# Fitting a minibinder to RNA polymerase subunit sigma-70

The surface this minibinder covers on its target, RNA polymerase subunit sigma-70, is mostly helical: a strip of leucine and isoleucine side chains flanked by polar and charged groups.

Target sequence, possibly a single domain: MVEITTEEIGYMKKILECYYFAQDQQQKELRHALELQILLEQECKVSGMPYDSYGNGCSVSFPEGSYLQQLSIEIATHDVDAKRWMQKFKGLDKTHKINYRLNRLPKDQKETLLSVYRRGISVYKLAEKAGISTQAYHDRINTAIRHMLEVE

Starting binder, 89 residues: SEERRAAIERLGRNMPRNSPHRVDLDRLDRKVARAERALDADQKAFLIEAMDEGPQALIDYLLYLVGGAEDEDLREIAREAAREVLEGL

Predicted starting complex, target first:
């Protein structure tokens, strides 16, 4: 059996943290873009500016310096930032086969890792709910990570 | 499905009643049903859980799907659904 070191386990934990953090950041950027989009459409109605539904070429030609132009630029900024976060977590997945490996774990081990890293639930709460010590729960996490690393 | 429709009805009860842009629950249900065709069992369970938790959680999960999905149709429908819920707040 290939021996998985404590350092390798710790490294994969950091990769999972970075992976889900990048997903969280992308989702926040997309939410901000959606909020501003809704506001821009409302402001277009109030000002009488023509604005069509998506897919109908509502390419922006708002006056320079206007509030509508500012909203449009901010939306584009959030979309660019969301794309950068997407590239980050997709790159981590490609490099470390994160989803491939997670999907090959026993269901209970996959759920353990998702609870900790994707949902961000504290080990204290998870251990309490499971009726075991926090150290025992950390041991479950380490075992799941080891099995994840063993997936080729 | 019955579980999905029940979750949509519960979501509707958690939405603001006086929103000028009330969400069309039948249309949202159809979009969620389309998205489910591309989801695995765990993703479906998370989607139901998010709907039960409330509209903020649903928006968050739908946007998570947008960011993670390789399927362009899933990304598009999840973004549309998220916008629809957000607009109803």
């Amino acid at each position: 059996m290939v021996e998985i070191t404590t350092e390798e386990i710790g490294y994969m934990k950091k990769i999972l943290e970075c992976y889900y953090f990048a997903q969280d950041q992308q989702q926040k950027e997309l939410r901000h873009a959606l909020e501003l989009q809704i506001l821009l459409e409302q402001e277009c109605k109030v000002s009488g500016m023509p604005y069509d539904s998506y897919g109908n070429g509502c390419s922006v030609s708002f006056p320079e310096g206007s509030y509508l132009q500012q909203l449009s630029i901010e939306i584009a900024t959030h979309d660019v930032d969301a794309k950068r976060w997407m590239q980050k977590f997709k790159g981590l997945d490609k490099t470390h086969k994160i989803n491939y490996r997670l999907n090959r774990l026993p269901k209970d081990q996959k759920e353990t890792l998702l609870s900790v890293y994707r949902r961000g639930i504290s080990v204290y709460k998870l251990a309490e709910k499971a009726g075991i010590s926090t150290q025992a729960y950390h041991d479950r996490i380490n075992t799941a990570i080891r099995h994840m690393l063993e997936v080729e | 499905s019955e579980e999905r429709r029940a979750a949509i009805e519960r979501l509707g009860r958690n939405m603001p009643r006086n929103s000028p842009h009330r969400v069309d629950l039948d249309r949202l249900d159809r979009k969620v049903a389309r998205a489910e065709r591309a989801l695995d069992a765990d993703q479906k369970a998370f989607l139901i859980e998010a709907m039960d938790e409330g509209p903020q959680a649903l928006i968050d999960y739908l946007l998570y799907l947008v960011g993670g999905a390789e399927d362009e149709d899933l990304r598009e429908i999840a973004r549309e659904a998220a916008r629809e819920v957000l607009e109803g707040l």

Nothing here is measured, and structures and outcomes alike are computed predictions.

At the start, the binder's Leu63 and Val66 in helix 4 and Leu86 in helix 5 cover the strip formed by target Leu30, Leu34 and Ile38. Binder Gln56 and Asp60 engage target Arg31, while Asp42 in helix 3 pairs with target Lys110. Each round makes one edit to the running best.

## Helices 4 and 5 and the loop between them

Q: What does G67L do, putting leucine in place of a glycine in helix 4?

A: It is predicted to weaken binding and is dropped. Gly67 only grazes target Gln26, Met86, Phe89 and Lys90, and the leucine variant cannot be placed reliably on the target. There may be too little room for a side chain.

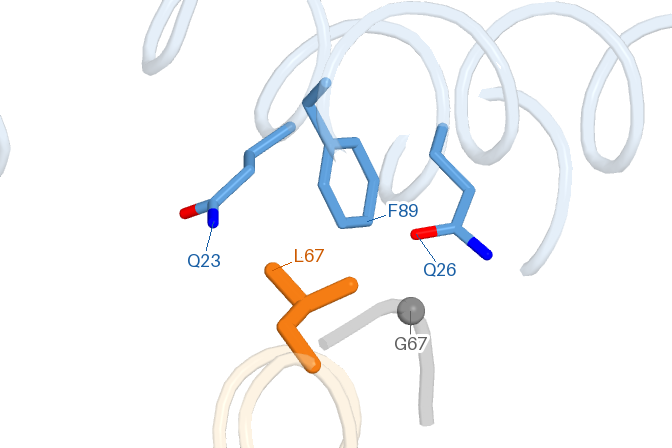
G67L is shown with the old residue in gray, the new one in orange, and target Gln23, Gln26 and Phe89 in blue. These views use one predicted model apiece and draw its polar contacts as dashes; a bond that most other predictions lack is treated as absent in the text.

Q: How does R75W, an aromatic replacement in helix 5, fare?

A: Predicted binding is about the same, so Arg75 stays. The edit removes a positive charge close to target Lys90, but tryptophan finds no lasting partner, and binder Leu63 loses its contact with target Gln27. These effects may cancel.

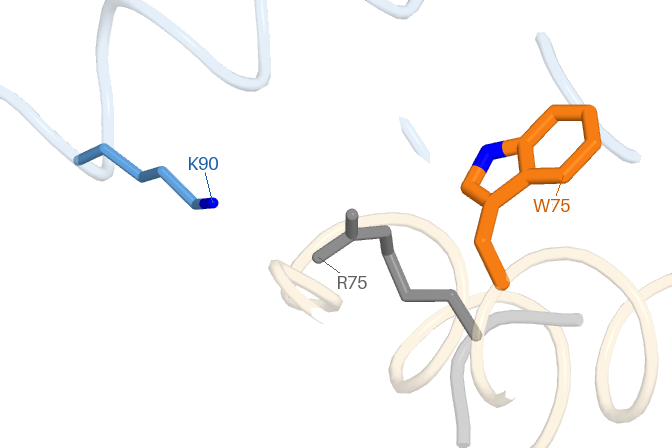
R75W is shown with target Lys90.

Q: What follows from reversing a charge in helix 5 with E87R?

A: The variant is expected to be a stronger binder and becomes the running best. Glu87 rests against target Ile38 but lies near the similarly negative Glu41. Arginine keeps the packing and forms a salt bridge with Glu41, probably turning repulsion into attraction, although it sits near target Lys45.

Elsewhere, binder Arg79 gains a salt bridge to target Asp79. The bridges from binder Asp42 and Arg83 to target Lys110 and Glu41 are lost, as is the packing of binder Leu63 against target Leu34.

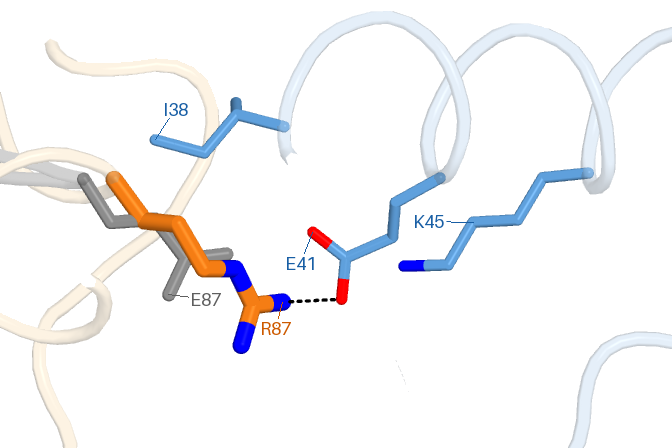
E87R is shown with target Ile38, Glu41 and Lys45.

Q: Does removing another negative charge from helix 5 with E80S matter?

A: Little change in binding is predicted, and the edit is set aside. Glu80 only brushes target Asn56, and serine makes no stable contact. A salt bridge between binder Glu70 and target Lys90 also disappears, at no evident cost.

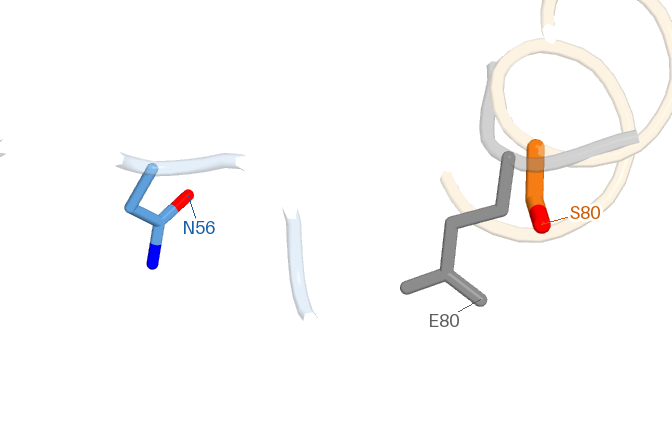
E80S is shown with target Asn56.

Q: What happens when I59Q makes a helix 4 position polar?

A: The edit is expected to hurt greatly, so Ile59 stays. Isoleucine makes only glancing contact with target Arg31, and the glutamine variant has no dependable bound arrangement. The contacts do not explain so large a loss; perhaps isoleucine supports the binder's own helix packing.

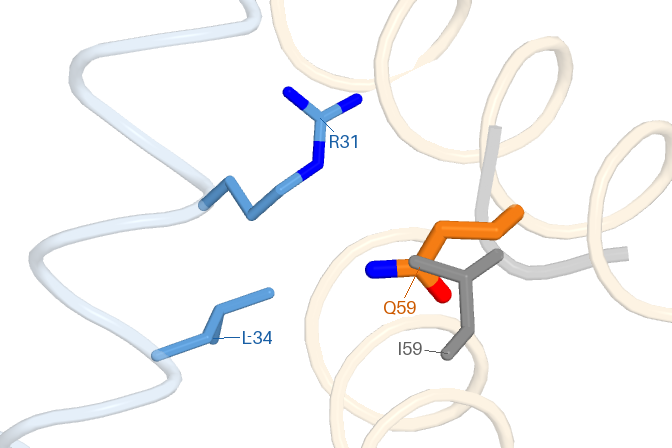
I59Q is shown with target Arg31 and Leu34.

Q: How does helix 4 take G67T, with a side chain smaller and more polar than leucine?

A: This variant is expected to be a much weaker binder and is discarded. Where glycine sits lightly against the target, threonine leaves the binder's placement uncertain. Even a modest side chain seems difficult to accommodate.

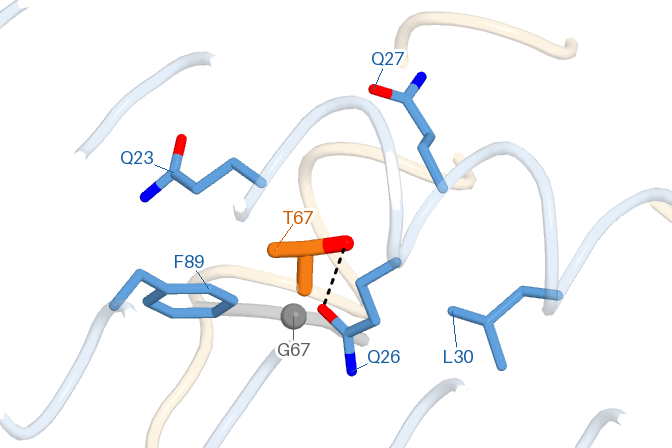
G67T is shown with target Gln23, Gln26, Gln27, Leu30 and Phe89.

Q: What does A69F do, adding an aromatic ring to the loop after helix 4?

A: It is predicted to strengthen binding and joins E87R in the running best. The backbone of Ala69 hydrogen-bonds to target Lys90, whereas Phe69 merely skims that residue. New packing appears elsewhere, between binder Arg75 and target Met86 and between binder Arg83 and target Gln37. The benefit may therefore be indirect, through the seating of helix 5.

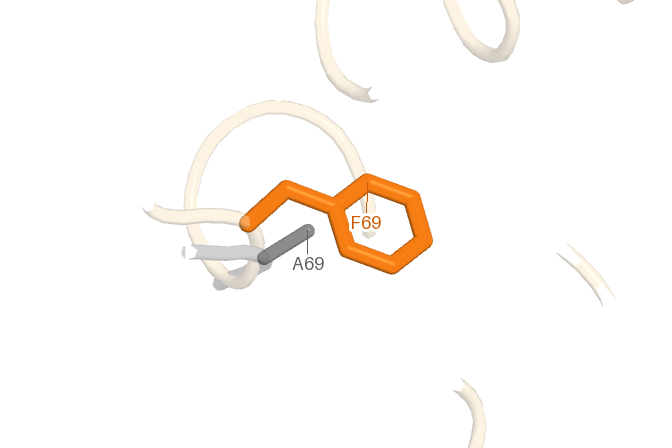
A69F is shown with no target residue near enough to draw.

## The binder's loop around position 21

Q: What comes of introducing a negative charge with H21E?

A: Binding is predicted to stay much as it is, and the edit is not kept. Neither histidine nor glutamate holds a contact with the target, so the charge has no apparent partner.

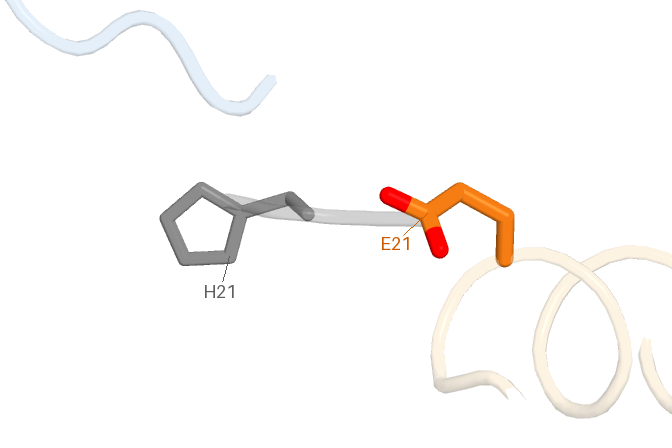
H21E is shown with the old binder laid onto the new pose and no target residue within drawing range.

Q: And H21F, a hydrophobic ring at the same position?

A: The variant is expected to bind about equally well, so His21 remains. Unlike histidine, phenylalanine settles against Tyr51 in a target loop. An added contact does not necessarily improve a design.

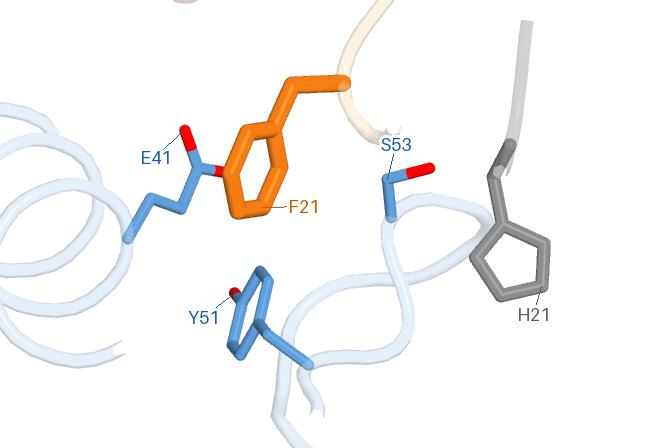
H21F is shown with target Glu41, Tyr51 and Ser53, the old binder overlaid on the new pose.

## The end of helix 4

Q: How does G67I, with its branched hydrophobic side chain, fare?

A: It is predicted to weaken binding sharply, and glycine stays. In the running best, the Gly67 backbone now hydrogen-bonds to target Lys90. Isoleucine instead lies against target Gln23, Gln26, Gln27 and Phe89. Binder Asp60 gains a backbone hydrogen bond with target Gln27, while binder Arg75 leaves target Met86.

Taken with leucine and threonine, this suggests that added bulk here disturbs the close approach of the helix, even when it creates contacts.

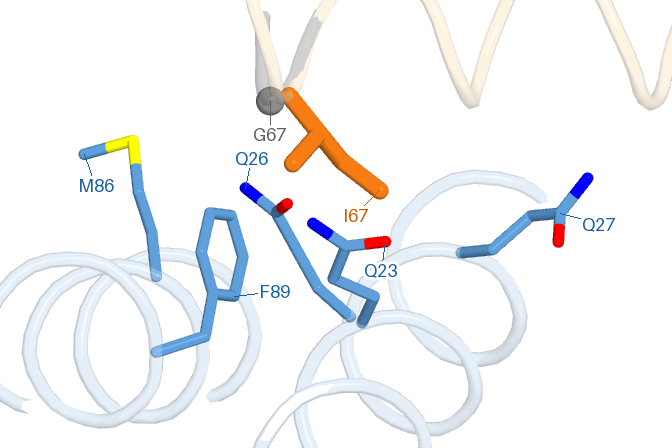
G67I is shown with target Gln23, Gln26, Gln27, Met86 and Phe89.

## The binder's loop from Met15 to Asp24

Q: Does S19D, trading a hydroxyl for a carboxylate, change anything?

A: The predicted effect on binding is negligible, and Ser19 is retained. Neither side chain engages the target consistently.

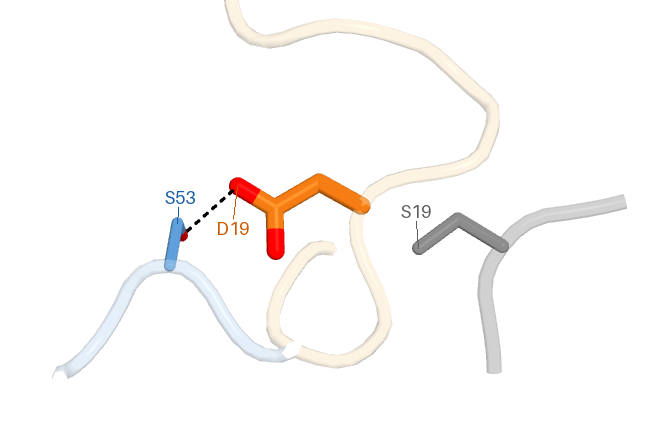
S19D is shown with target Ser53, the old binder superimposed on the new pose.

Q: What about D24N, which removes a charge while preserving shape?

A: It is expected neither to help nor to hurt and is left out. Aspartate has no regular partner on the target, and asparagine acquires none.

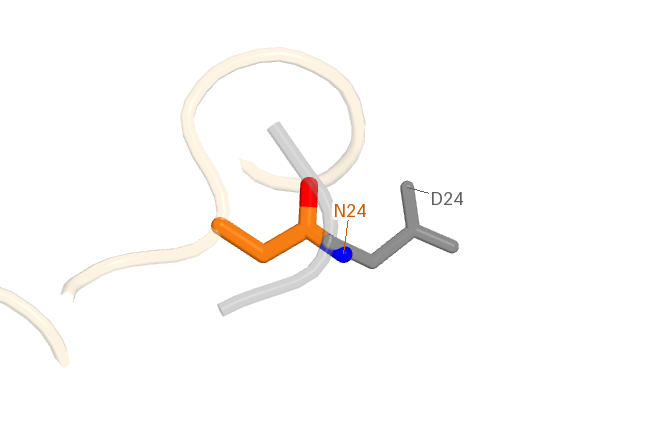
D24N is shown with the old binder laid over the new pose and no target residue close enough to include.

Q: What does the larger side chain of N18Y bring?

A: Predicted binding holds level, and the running best keeps Asn18. Despite its longer reach, tyrosine, like asparagine, forms no persistent contact with the target.

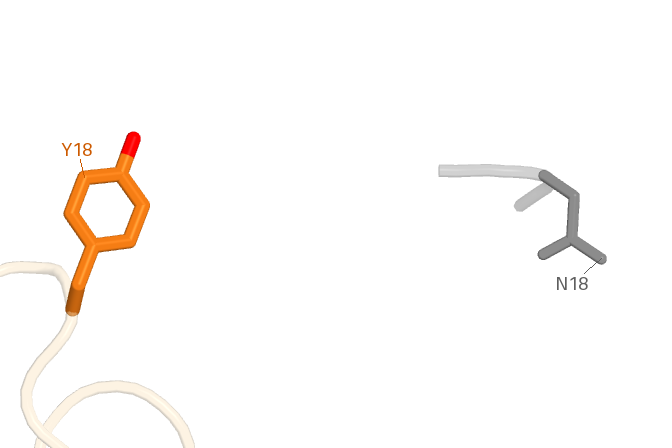
N18Y is shown with the old binder overlaid on the new pose and no target residue near enough to appear.

Q: How does M15Q, a polar replacement of similar length, compare?

A: It is expected to make a comparable binder, so Met15 stays. Neither residue has a stable hold on the target, consistent with this loop contributing little to the interface.

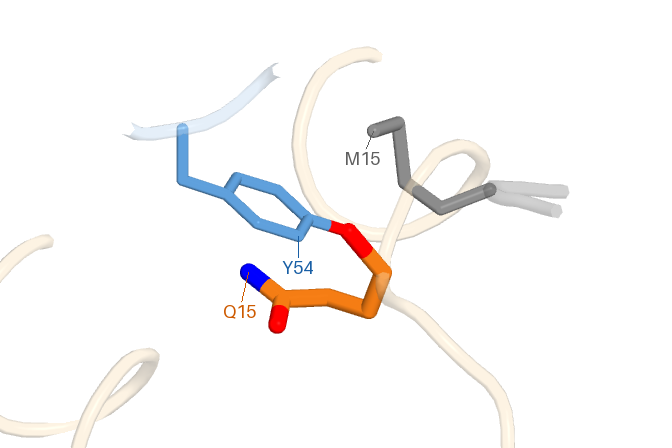
M15Q is shown with target Tyr54, the old binder placed onto the new pose.

## Helix 3

Q: What happens when F46E replaces an aromatic ring in helix 3 with an acid?

A: The edit is predicted to strengthen binding greatly and is carried forward. Phe46 lies against target Leu114 and Arg119 in the starting design but has no lasting contact in the running best. Glutamate forms salt bridges with target Arg118 and Arg119, and binder Tyr64 gains a hydrogen bond to Arg118. A carboxylate likely suits this positive patch far better than a nonpolar ring.

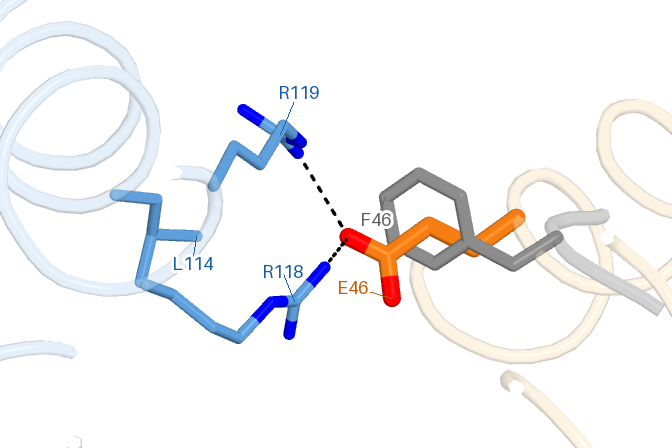
F46E is shown with target Leu114, Arg118 and Arg119.

## The whole interface

The best design overall combines E87R, A69F and F46E. It is expected to be a much stronger binder than the start, and its interface is predicted with confidence. The contacts that binder Asp42, Leu63 and Arg83 lose in the E87R round are present again.

Final sequence: SEERRAAIERLGRNMPRNSPHRVDLDRLDRKVARAERALDADQKAELIEAMDEGPQALIDYLLYLVGGFEDEDLREIAREAAREVLRGL

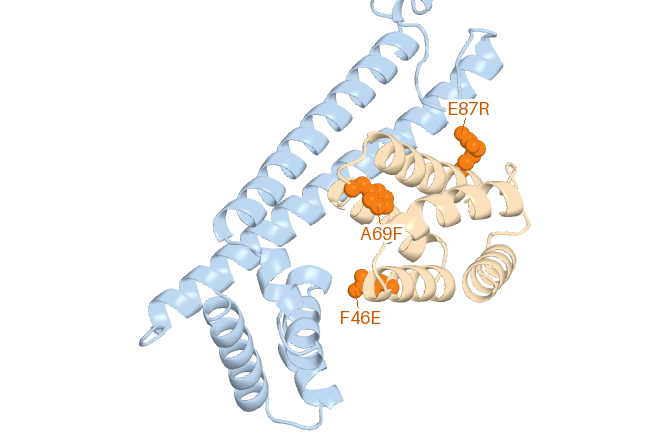
The final complex is shown with the target in pale blue, the binder in pale orange and the side chains that differ from the start as orange spheres.

The predictions favor a hydrophobic center bordered by complementary charges. Binder Leu63, Val66 and Leu86 cover the target's nonpolar strip, and Tyr64 lies against target Gln23 and Arg118. Binder Asp42, Asp60 and Glu70 pair with target Lys110, Arg31 and Lys90, while binder Arg79 and Arg83 pair with target Asp79 and Glu41. These roles rest on modelled contacts alone, since no round edits those positions.

Among the edited positions, the predictions favor an acid at 46 facing the target's arginines, arginine at 87 beside target Glu41, and phenylalanine at 69. The edits tried from 15 to 24 offer little. They argue against a polar replacement such as glutamine for the hydrophobic Ile59, and against added bulk at 67, where glycine outperforms every alternative tried.